Side-chain replacements in a minibinder against a small secreted fungal protein

The starting design is a 69-residue minibinder that lays two helices against a largely helical surface of its target, a small secreted protein from Leotiomycetes.

Target sequence: MFNLRTLLTLTLLSTSVLSFPTLPLTNRATSCDSNTDKLVAGINKNIDIQKQEQAQLKVVQKMVDAGDVDQSDFDAAQSKFVDIVNKGITQRKKNQDLAAGNAASDGLATVAKAQATELKTVQGLTGNSKTDDRAFDKLNTMFAGGISQNQKNAKAAAKGCTDSASANKNNNNNNDDDN

Starting binder sequence: SVDDEDARLFEFALDLIDLRNRTRETGEELAGPGGDPEIMAAVDAVEDAVSRRLREILARFERHQAEQQ

A model of the two together, with the target as the first chain:
Amino acid sequence: MFNLRTLLTLTLLSTSVLSFPTLPLTNRATSCDSNTDKLVAGINKNIDIQKQEQAQLKVVQKMVDAGDVDQSDFDAAQSKFVDIVNKGITQRKKNQDLAAGNAASDGLATVAKAQATELKTVQGLTGNSKTDDRAFDKLNTMFAGGISQNQKNAKAAAKGCTDSASANKNNNNNNDDDN
Amino acid sequence: SVDDEDARLFEFALDLIDLRNRTRETGEELAGPGGDPEIMAAVDAVEDAVSRRLREILARFERHQAEQQ
Repeated sequence: MFNLRTLLTLTLLSTSVLSFPTLPLTNRATSCDSNTDKLVAGINKNIDIQKQEQAQLKVVQKMVDAGDVDQSDFDAAQSKFVDIVNKGITQRKKNQDLAAGNAASDGLATVAKAQATELKTVQGLTGNSKTDDRAFDKLNTMFAGGISQNQKNAKAAAKGCTDSASANKNNNNNNDDDN
Repeated sequence: SVDDEDARLFEFALDLIDLRNRTRETGEELAGPGGDPEIMAAVDAVEDAVSRRLREILARFERHQAEQQ
């Protein structure tokens, strides 16, 4: 019997949608377009960081598989790996800040869940091939899957202004808390 | 669409990874300090099955990503 509360985290937020505003709310389309552009750029930056994670994973995995790794070389490679993962986390948090009410919000939460596991997994690498083999399988899958998720997130974000609940549904100043 | 399918597969992969982690943690606790061999064998079997499935999912992601390069 596992901790079921961990399984139930945060799926409830998928319905968080910004309310409407009035026609006098000036620049709604412009503000949404500006946030949309920044959000898409931020998600694409996260994909670039994920490619750096894949590259660093190959470096670390090759070192460990060779079996003669110098410990200080492994520690430096692991530290660099942690730094890259942390850069991805920082960028994802920025993306989430931009994505309030955006269709990409749910997918960014999925990335957040993956990144927490990725960080712990990278920090737990030992330099021993028997110990690390399952971690490498996990990380390979998570980085590749995370790129796929962020590619979907970028497409969802790009559609946000044209399909946004906040853009045109509430032209009558009917402020409604859809939260 | 391929994007929707890959996103569902990614969420499933995250669930499998979580299952593997919880299975290891709980199994070690159930096996106790002596490491009951029957319990540890069951843990290993679950982890192996999960690892095989994760490698299959990874191969799909890699194929789709190669098409984008």

On the binder's first helix, Phe10, Leu14 and Ile17 gather around target Met142. On the second, Leu58, Phe61 and Gln65 follow the target helix from Asn140 to Ile147. Salt bridges flank this core.

All structures and effects described here come from computation, and none from experiment. Each candidate is made from, and compared with, the best design so far, called the incumbent. Residues belong to the binder unless identified as the target's.

1. Glu11 only grazes target Thr110, while Arg55 forms a salt bridge with target Asp137. What does E11L+R55K do? Prediction: the candidate ranks far lower, and no reliable binding pose emerges. The shorter lysine may pair less well with the aspartate, but the two replacements cannot be judged separately.

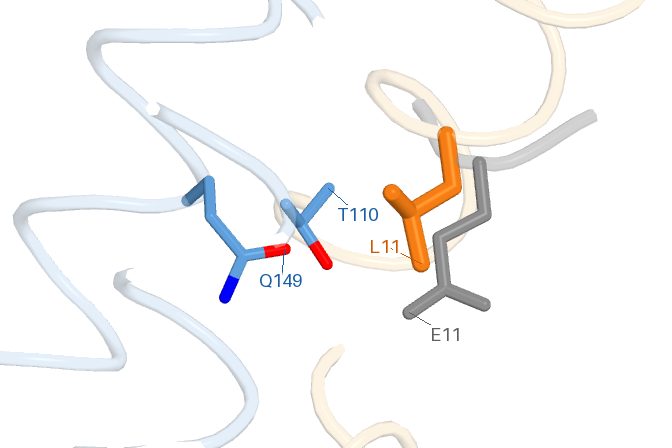
E11L overlaid on the incumbent's pose near target Thr110 and Gln149, with the old side chain gray, the new one orange and target residues blue. Here and below, any dashes link polar atoms that lie close in one sampled model; the text follows the consensus of the predictions, so the two can differ.

2. Phe61 rests against target Ala144 and Gly145. How does F61V fare? Prediction: a large loss, leaving the binder's placement uncertain. Such small target residues leave a flat surface that a ring can cover and valine probably cannot reach.

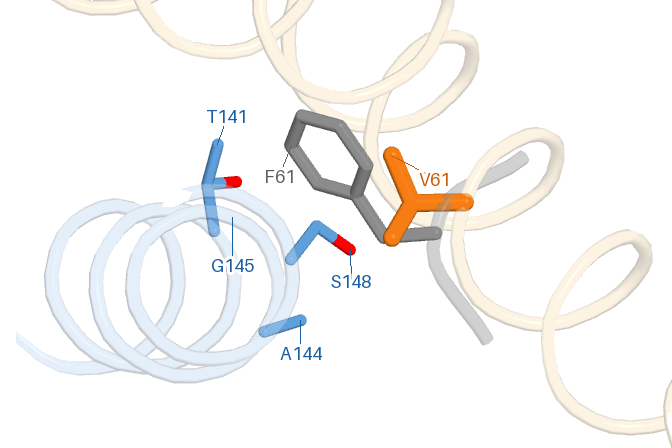
F61V beside target Thr141, Ala144, Gly145 and Ser148.

3. Leu14 contacts target Ala114 and Met142. Does moving its branch point with L14I matter? Prediction: the ranking is essentially unchanged, and the incumbent stays. Isoleucine keeps both contacts and also meets target Lys113, suggesting that this patch accepts either hydrophobic shape.

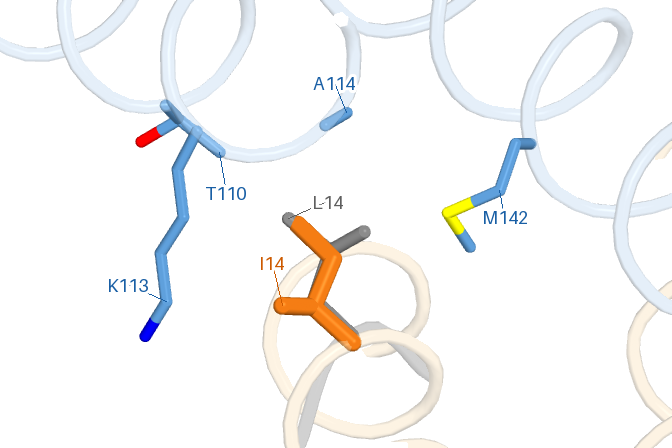
L14I with target Thr110, Lys113, Ala114 and Met142.

4. Phe10 nestles among target Thr110, Ala114, Met142, Gly145, Gly146 and Gln149. What follows from F10V? Prediction: modelled affinity decreases sharply, with no dependable pose. Valine is probably too small to fill this hollow in the target.

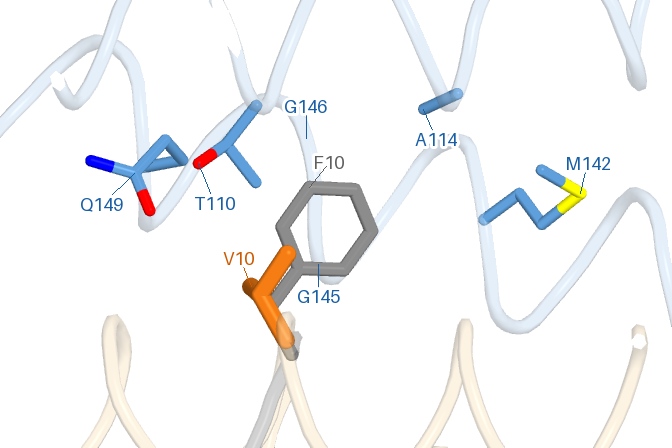
F10V on the incumbent's pose, amid target Thr110, Ala114, Met142, Gly145, Gly146 and Gln149.

5. Phe10 occupies that hollow, and Glu47 on the second helix pairs with target Arg134. What about F10N+E47Y? Prediction: the effect is strongly negative, and the complex has no trustworthy arrangement. Putting a polar group in the hollow and removing a charge partner could both contribute.

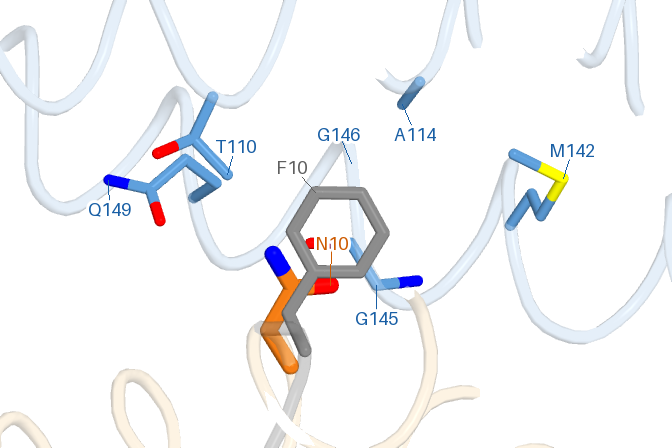
F10N on the incumbent's pose, amid target Thr110, Ala114, Met142, Gly145, Gly146 and Gln149.

6. The Phe61 ring covers target Ala144 and Gly145. How does leucine compare, in F61L? Prediction: this candidate ranks lower. Leu61 keeps target Ala144 but loses target Gly145, and Gln68 gives up its hydrogen bond to target Gln151. Leucine seems to replace more of the ring than valine does, though still too little.

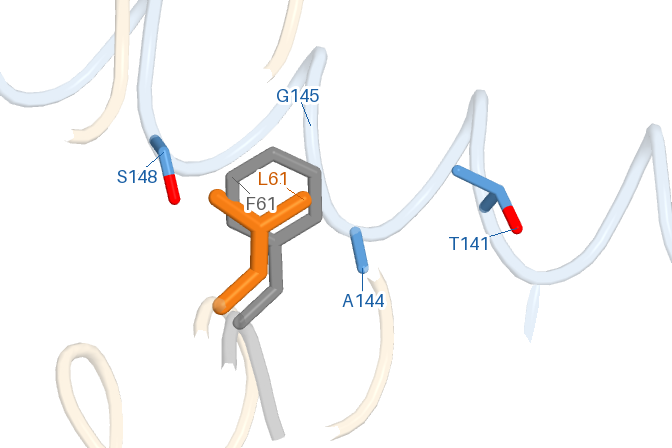
F61L beside target Thr141, Ala144, Gly145 and Ser148.

7. Ile57 brushes target Thr141, one turn from where Phe61 meets target Ala144 and Gly145. What does I57V+F61L bring? Prediction: a large loss, without a settled pose. Since F61L alone costs less, trimming Ile57 appears to add to the damage, perhaps by thinning the neighbouring packing.

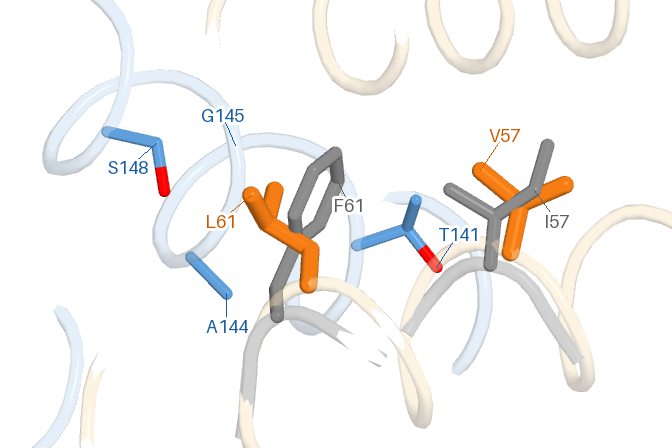
I57V+F61L on the incumbent's pose, with target Thr141, Ala144, Gly145 and Ser148.

8. Asp6, early in the first helix, lies against target Ser148. What happens when D6N removes its charge? Prediction: computed affinity increases, and this candidate becomes the incumbent. Asn6 touches the same serine, so the contacts do not explain the gain. A neutral amide may be easier to shield from water.

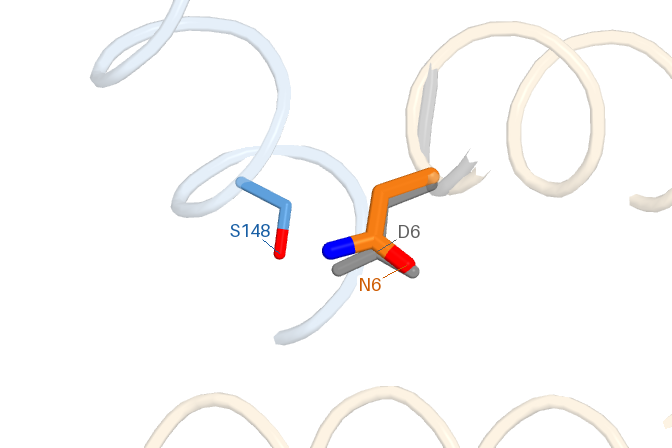
D6N next to target Ser148.

9. Asp18, on the first helix, has no consistent target partner. How does D18F do? Prediction: it ranks lower. Phe18 reaches target Lys113, but the backbone hydrogen bond from Leu54 to target Thr141 disappears. The added bulk may disturb the seating of the other helix.

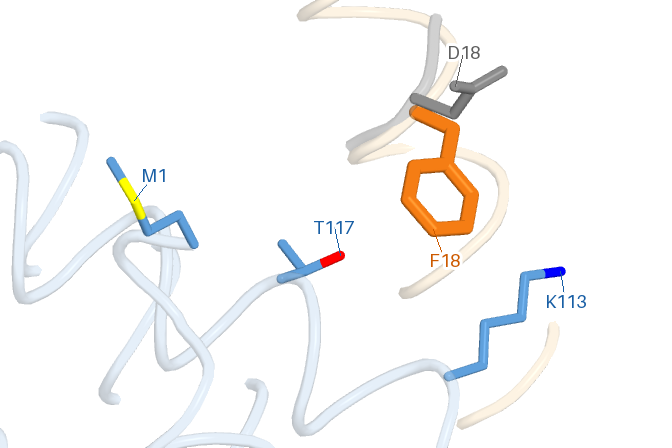
D18F with target Met1, Lys113 and Thr117.

10. Arg55 pairs with target Asp137 from within the second helix. What is the effect of R55P? Prediction: binding is expected to be severely impaired, and no clear pose is found. Proline cannot form the salt bridge and probably disrupts the helix too.

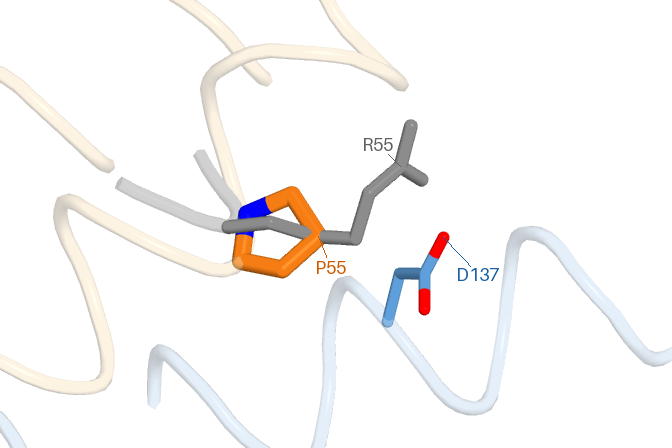
R55P on the incumbent's pose, near target Asp137.

11. Asn6 sits against target Ser148. Where does N6S rank? Prediction: far lower, with the binder's position unresolved. Serine is neutral too, so charge alone cannot be the story here. The greater reach of asparagine and aspartate may matter.

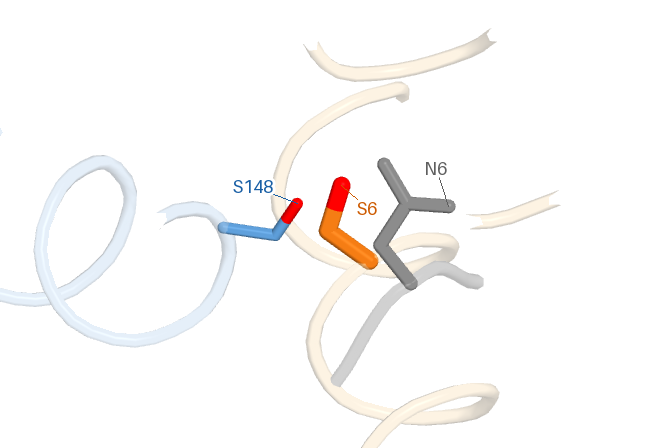
N6S on the incumbent's pose, near target Ser148.

12. Ala7 lightly touches target Gln149 and Lys152. What does the bulkier A7L do? Prediction: a large loss. Leu7 still only skims those residues, and the binder shifts. Asp44, Ser51 and Leu54 gain contacts with target Arg134, Asp137 and Lys138 respectively, while Gln68 loses its hydrogen bond to target Gln151. A small side chain may let this end sit more snugly.

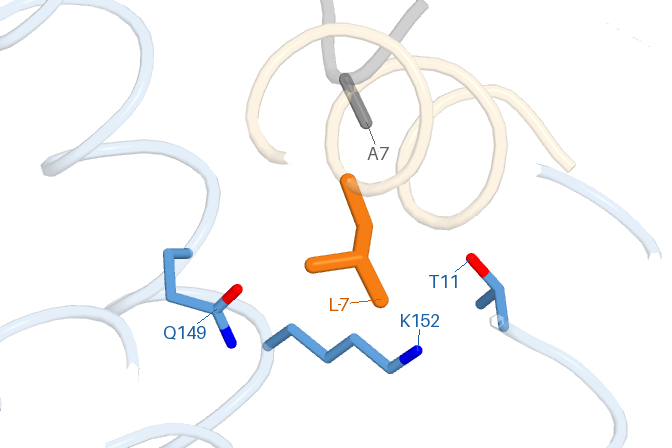
A7L with target Thr11, Gln149 and Lys152.

13. Ser1, at the binder's tip, makes no lasting contact, whereas Asp4 forms a salt bridge with target Lys152. How does S1H+D4L fare? Prediction: the effect is strongly negative, and no convincing pose remains. Losing the salt bridge is a plausible cause, although neither replacement is tested alone.

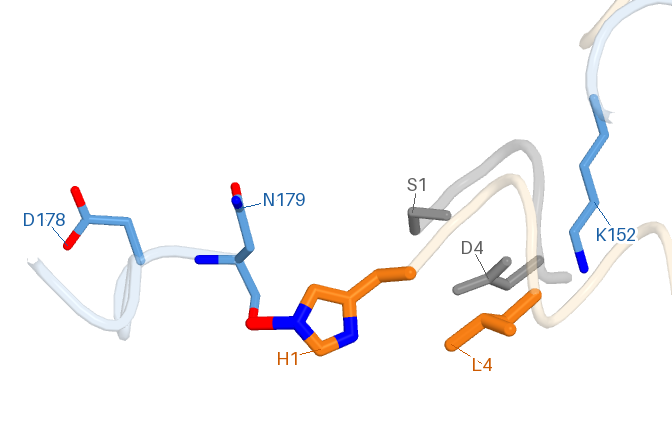
S1H+D4L with target Lys152, Asp178 and Asn179.

14. Leu54 hydrogen-bonds through its backbone to target Thr141. What changes with L54Q? Prediction: modelled affinity decreases. Gln54 hardly meets that threonine, and the binder moves. Ile17 picks up target Thr117, among other new contacts, but Asp3 slips off target Lys152 and Arg20 loses its hydrogen bond to the backbone of target Arg134. The hydrophobic leucine may help hold the helix in place.

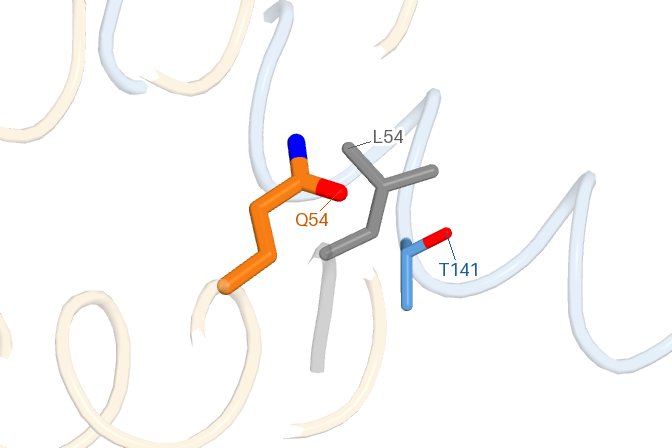
L54Q near target Thr141, with the earlier binder overlaid on the new pose.

15. Leu58 leans on target Asn140 and Thr141. What does a ring do here, in L58F? Prediction: a gain, making this the incumbent, with D6N retained. Phe58 extends the contact to target Ala144, probably covering the helix surface more fully. Asp44 now pairs with target Arg134 and Ser51 hydrogen-bonds to target Asp137, although Arg20 loses its bond to the target backbone.

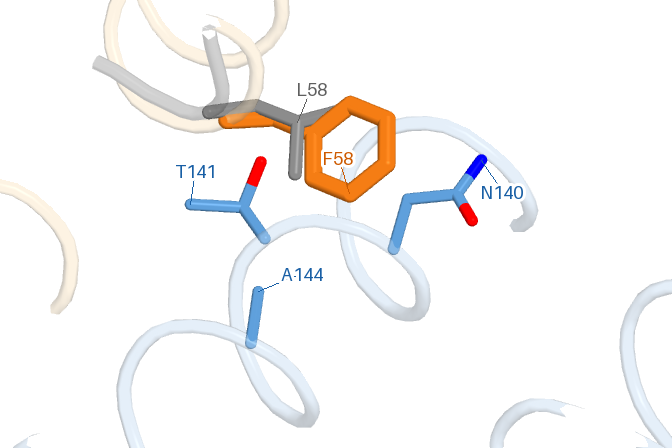
L58F against target Asn140, Thr141 and Ala144.

16. Phe10 still lies between target Thr110 and Ala114 on one side and target Met142, Gly145, Gly146 and Gln149 on the other. How does F10W compare? Prediction: it ranks far lower and cannot be placed reliably. The double ring is probably too large for the hollow.

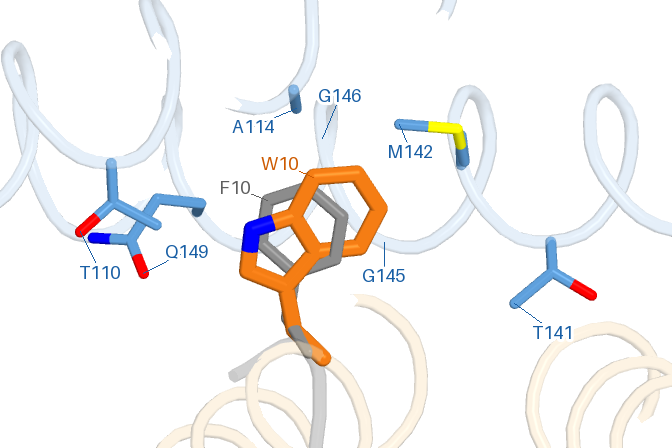
F10W amid target Thr110, Ala114, Thr141, Met142, Gly145, Gly146 and Gln149.

17. Arg20 sits near the likewise positive target Lys138, and Gln65 now hydrogen-bonds to target Ser148 and Gln151. What comes of R20S+Q65L? Prediction: binding is expected to improve, and both replacements enter the incumbent. Ser20 just grazes target Lys138, which gains a hydrogen bond with Asn21, while Leu65 lies across target Ala144, Ile147 and Ser148. Reduced repulsion, better hydrophobic packing or both could be responsible.

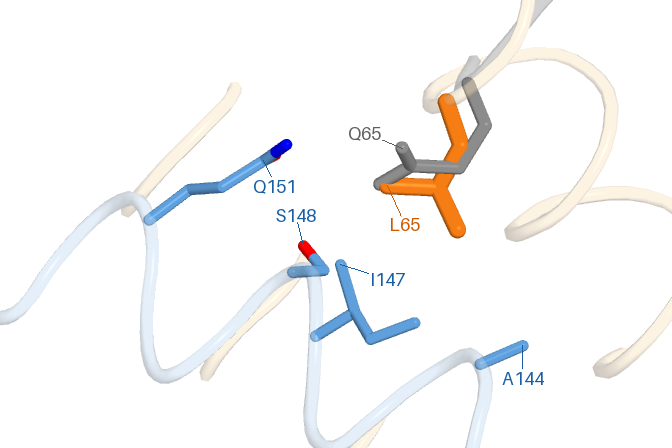
Q65L with target Ala144, Ile147, Ser148 and Gln151.

18. Phe10 fills the hollow beside target Met142, and Arg24 lies close to the like charge of target Arg134. What does F10I+R24A yield? Prediction: the effect is negative, so the incumbent stays. Ile10 retains only target Thr110, Gly145 and Gln149, and Ala24 has no regular partner. Asn6 gains hydrogen bonds to target Ser148 and Gln149, but Asp3, Asp4 and Asp15 lose their salt bridges. Poorer filling of the hollow may outweigh any relief of repulsion, though the replacements are not separated.

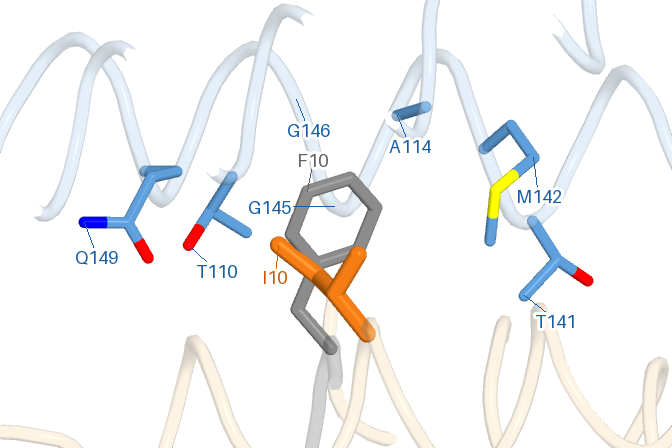
F10I amid target Thr110, Ala114, Thr141, Met142, Gly145, Gly146 and Gln149.

The best design overall is candidate 17, carrying D6N+R20S+L58F+Q65L. It ranks far higher than the start, and its interface is predicted with confidence.

Final binder sequence: SVDDENARLFEFALDLIDLSNRTRETGEELAGPGGDPEIMAAVDAVEDAVSRRLREIFARFERHLAEQQ

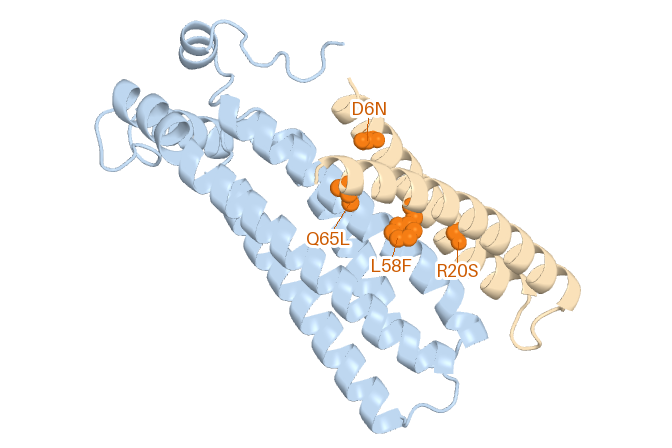
The final complex, with the target pale blue, the binder pale orange and side chains that differ from the start as orange spheres.

For this target, the predictions favor a closely fitted hydrophobic core. Position 10 prefers phenylalanine in the hollow by target Met142 and Gly145, over both smaller valine and larger tryptophan. Phenylalanines at 58 and 61 cover the shallow surface around target Ala144, and position 14 accepts leucine or isoleucine. Leucine at 65 and serine at 20 are favored as a pair.

Around that core, the preferred design has asparagine at 6, alanine at 7, leucine at 54 and isoleucine at 57. Its charges largely complement the target's. Asp3, Asp4 and Asp15 meet target Lys155, Lys152 and Lys113, the acids at 44, 47 and 48 surround target Arg134, and Arg55 pairs with target Asp137.

The predictions argue against shrinking the core rings, shortening residue 6, enlarging residues 7 or 18, making residue 54 polar or putting proline in the second helix. An added contact is worth judging alongside whatever it displaces elsewhere.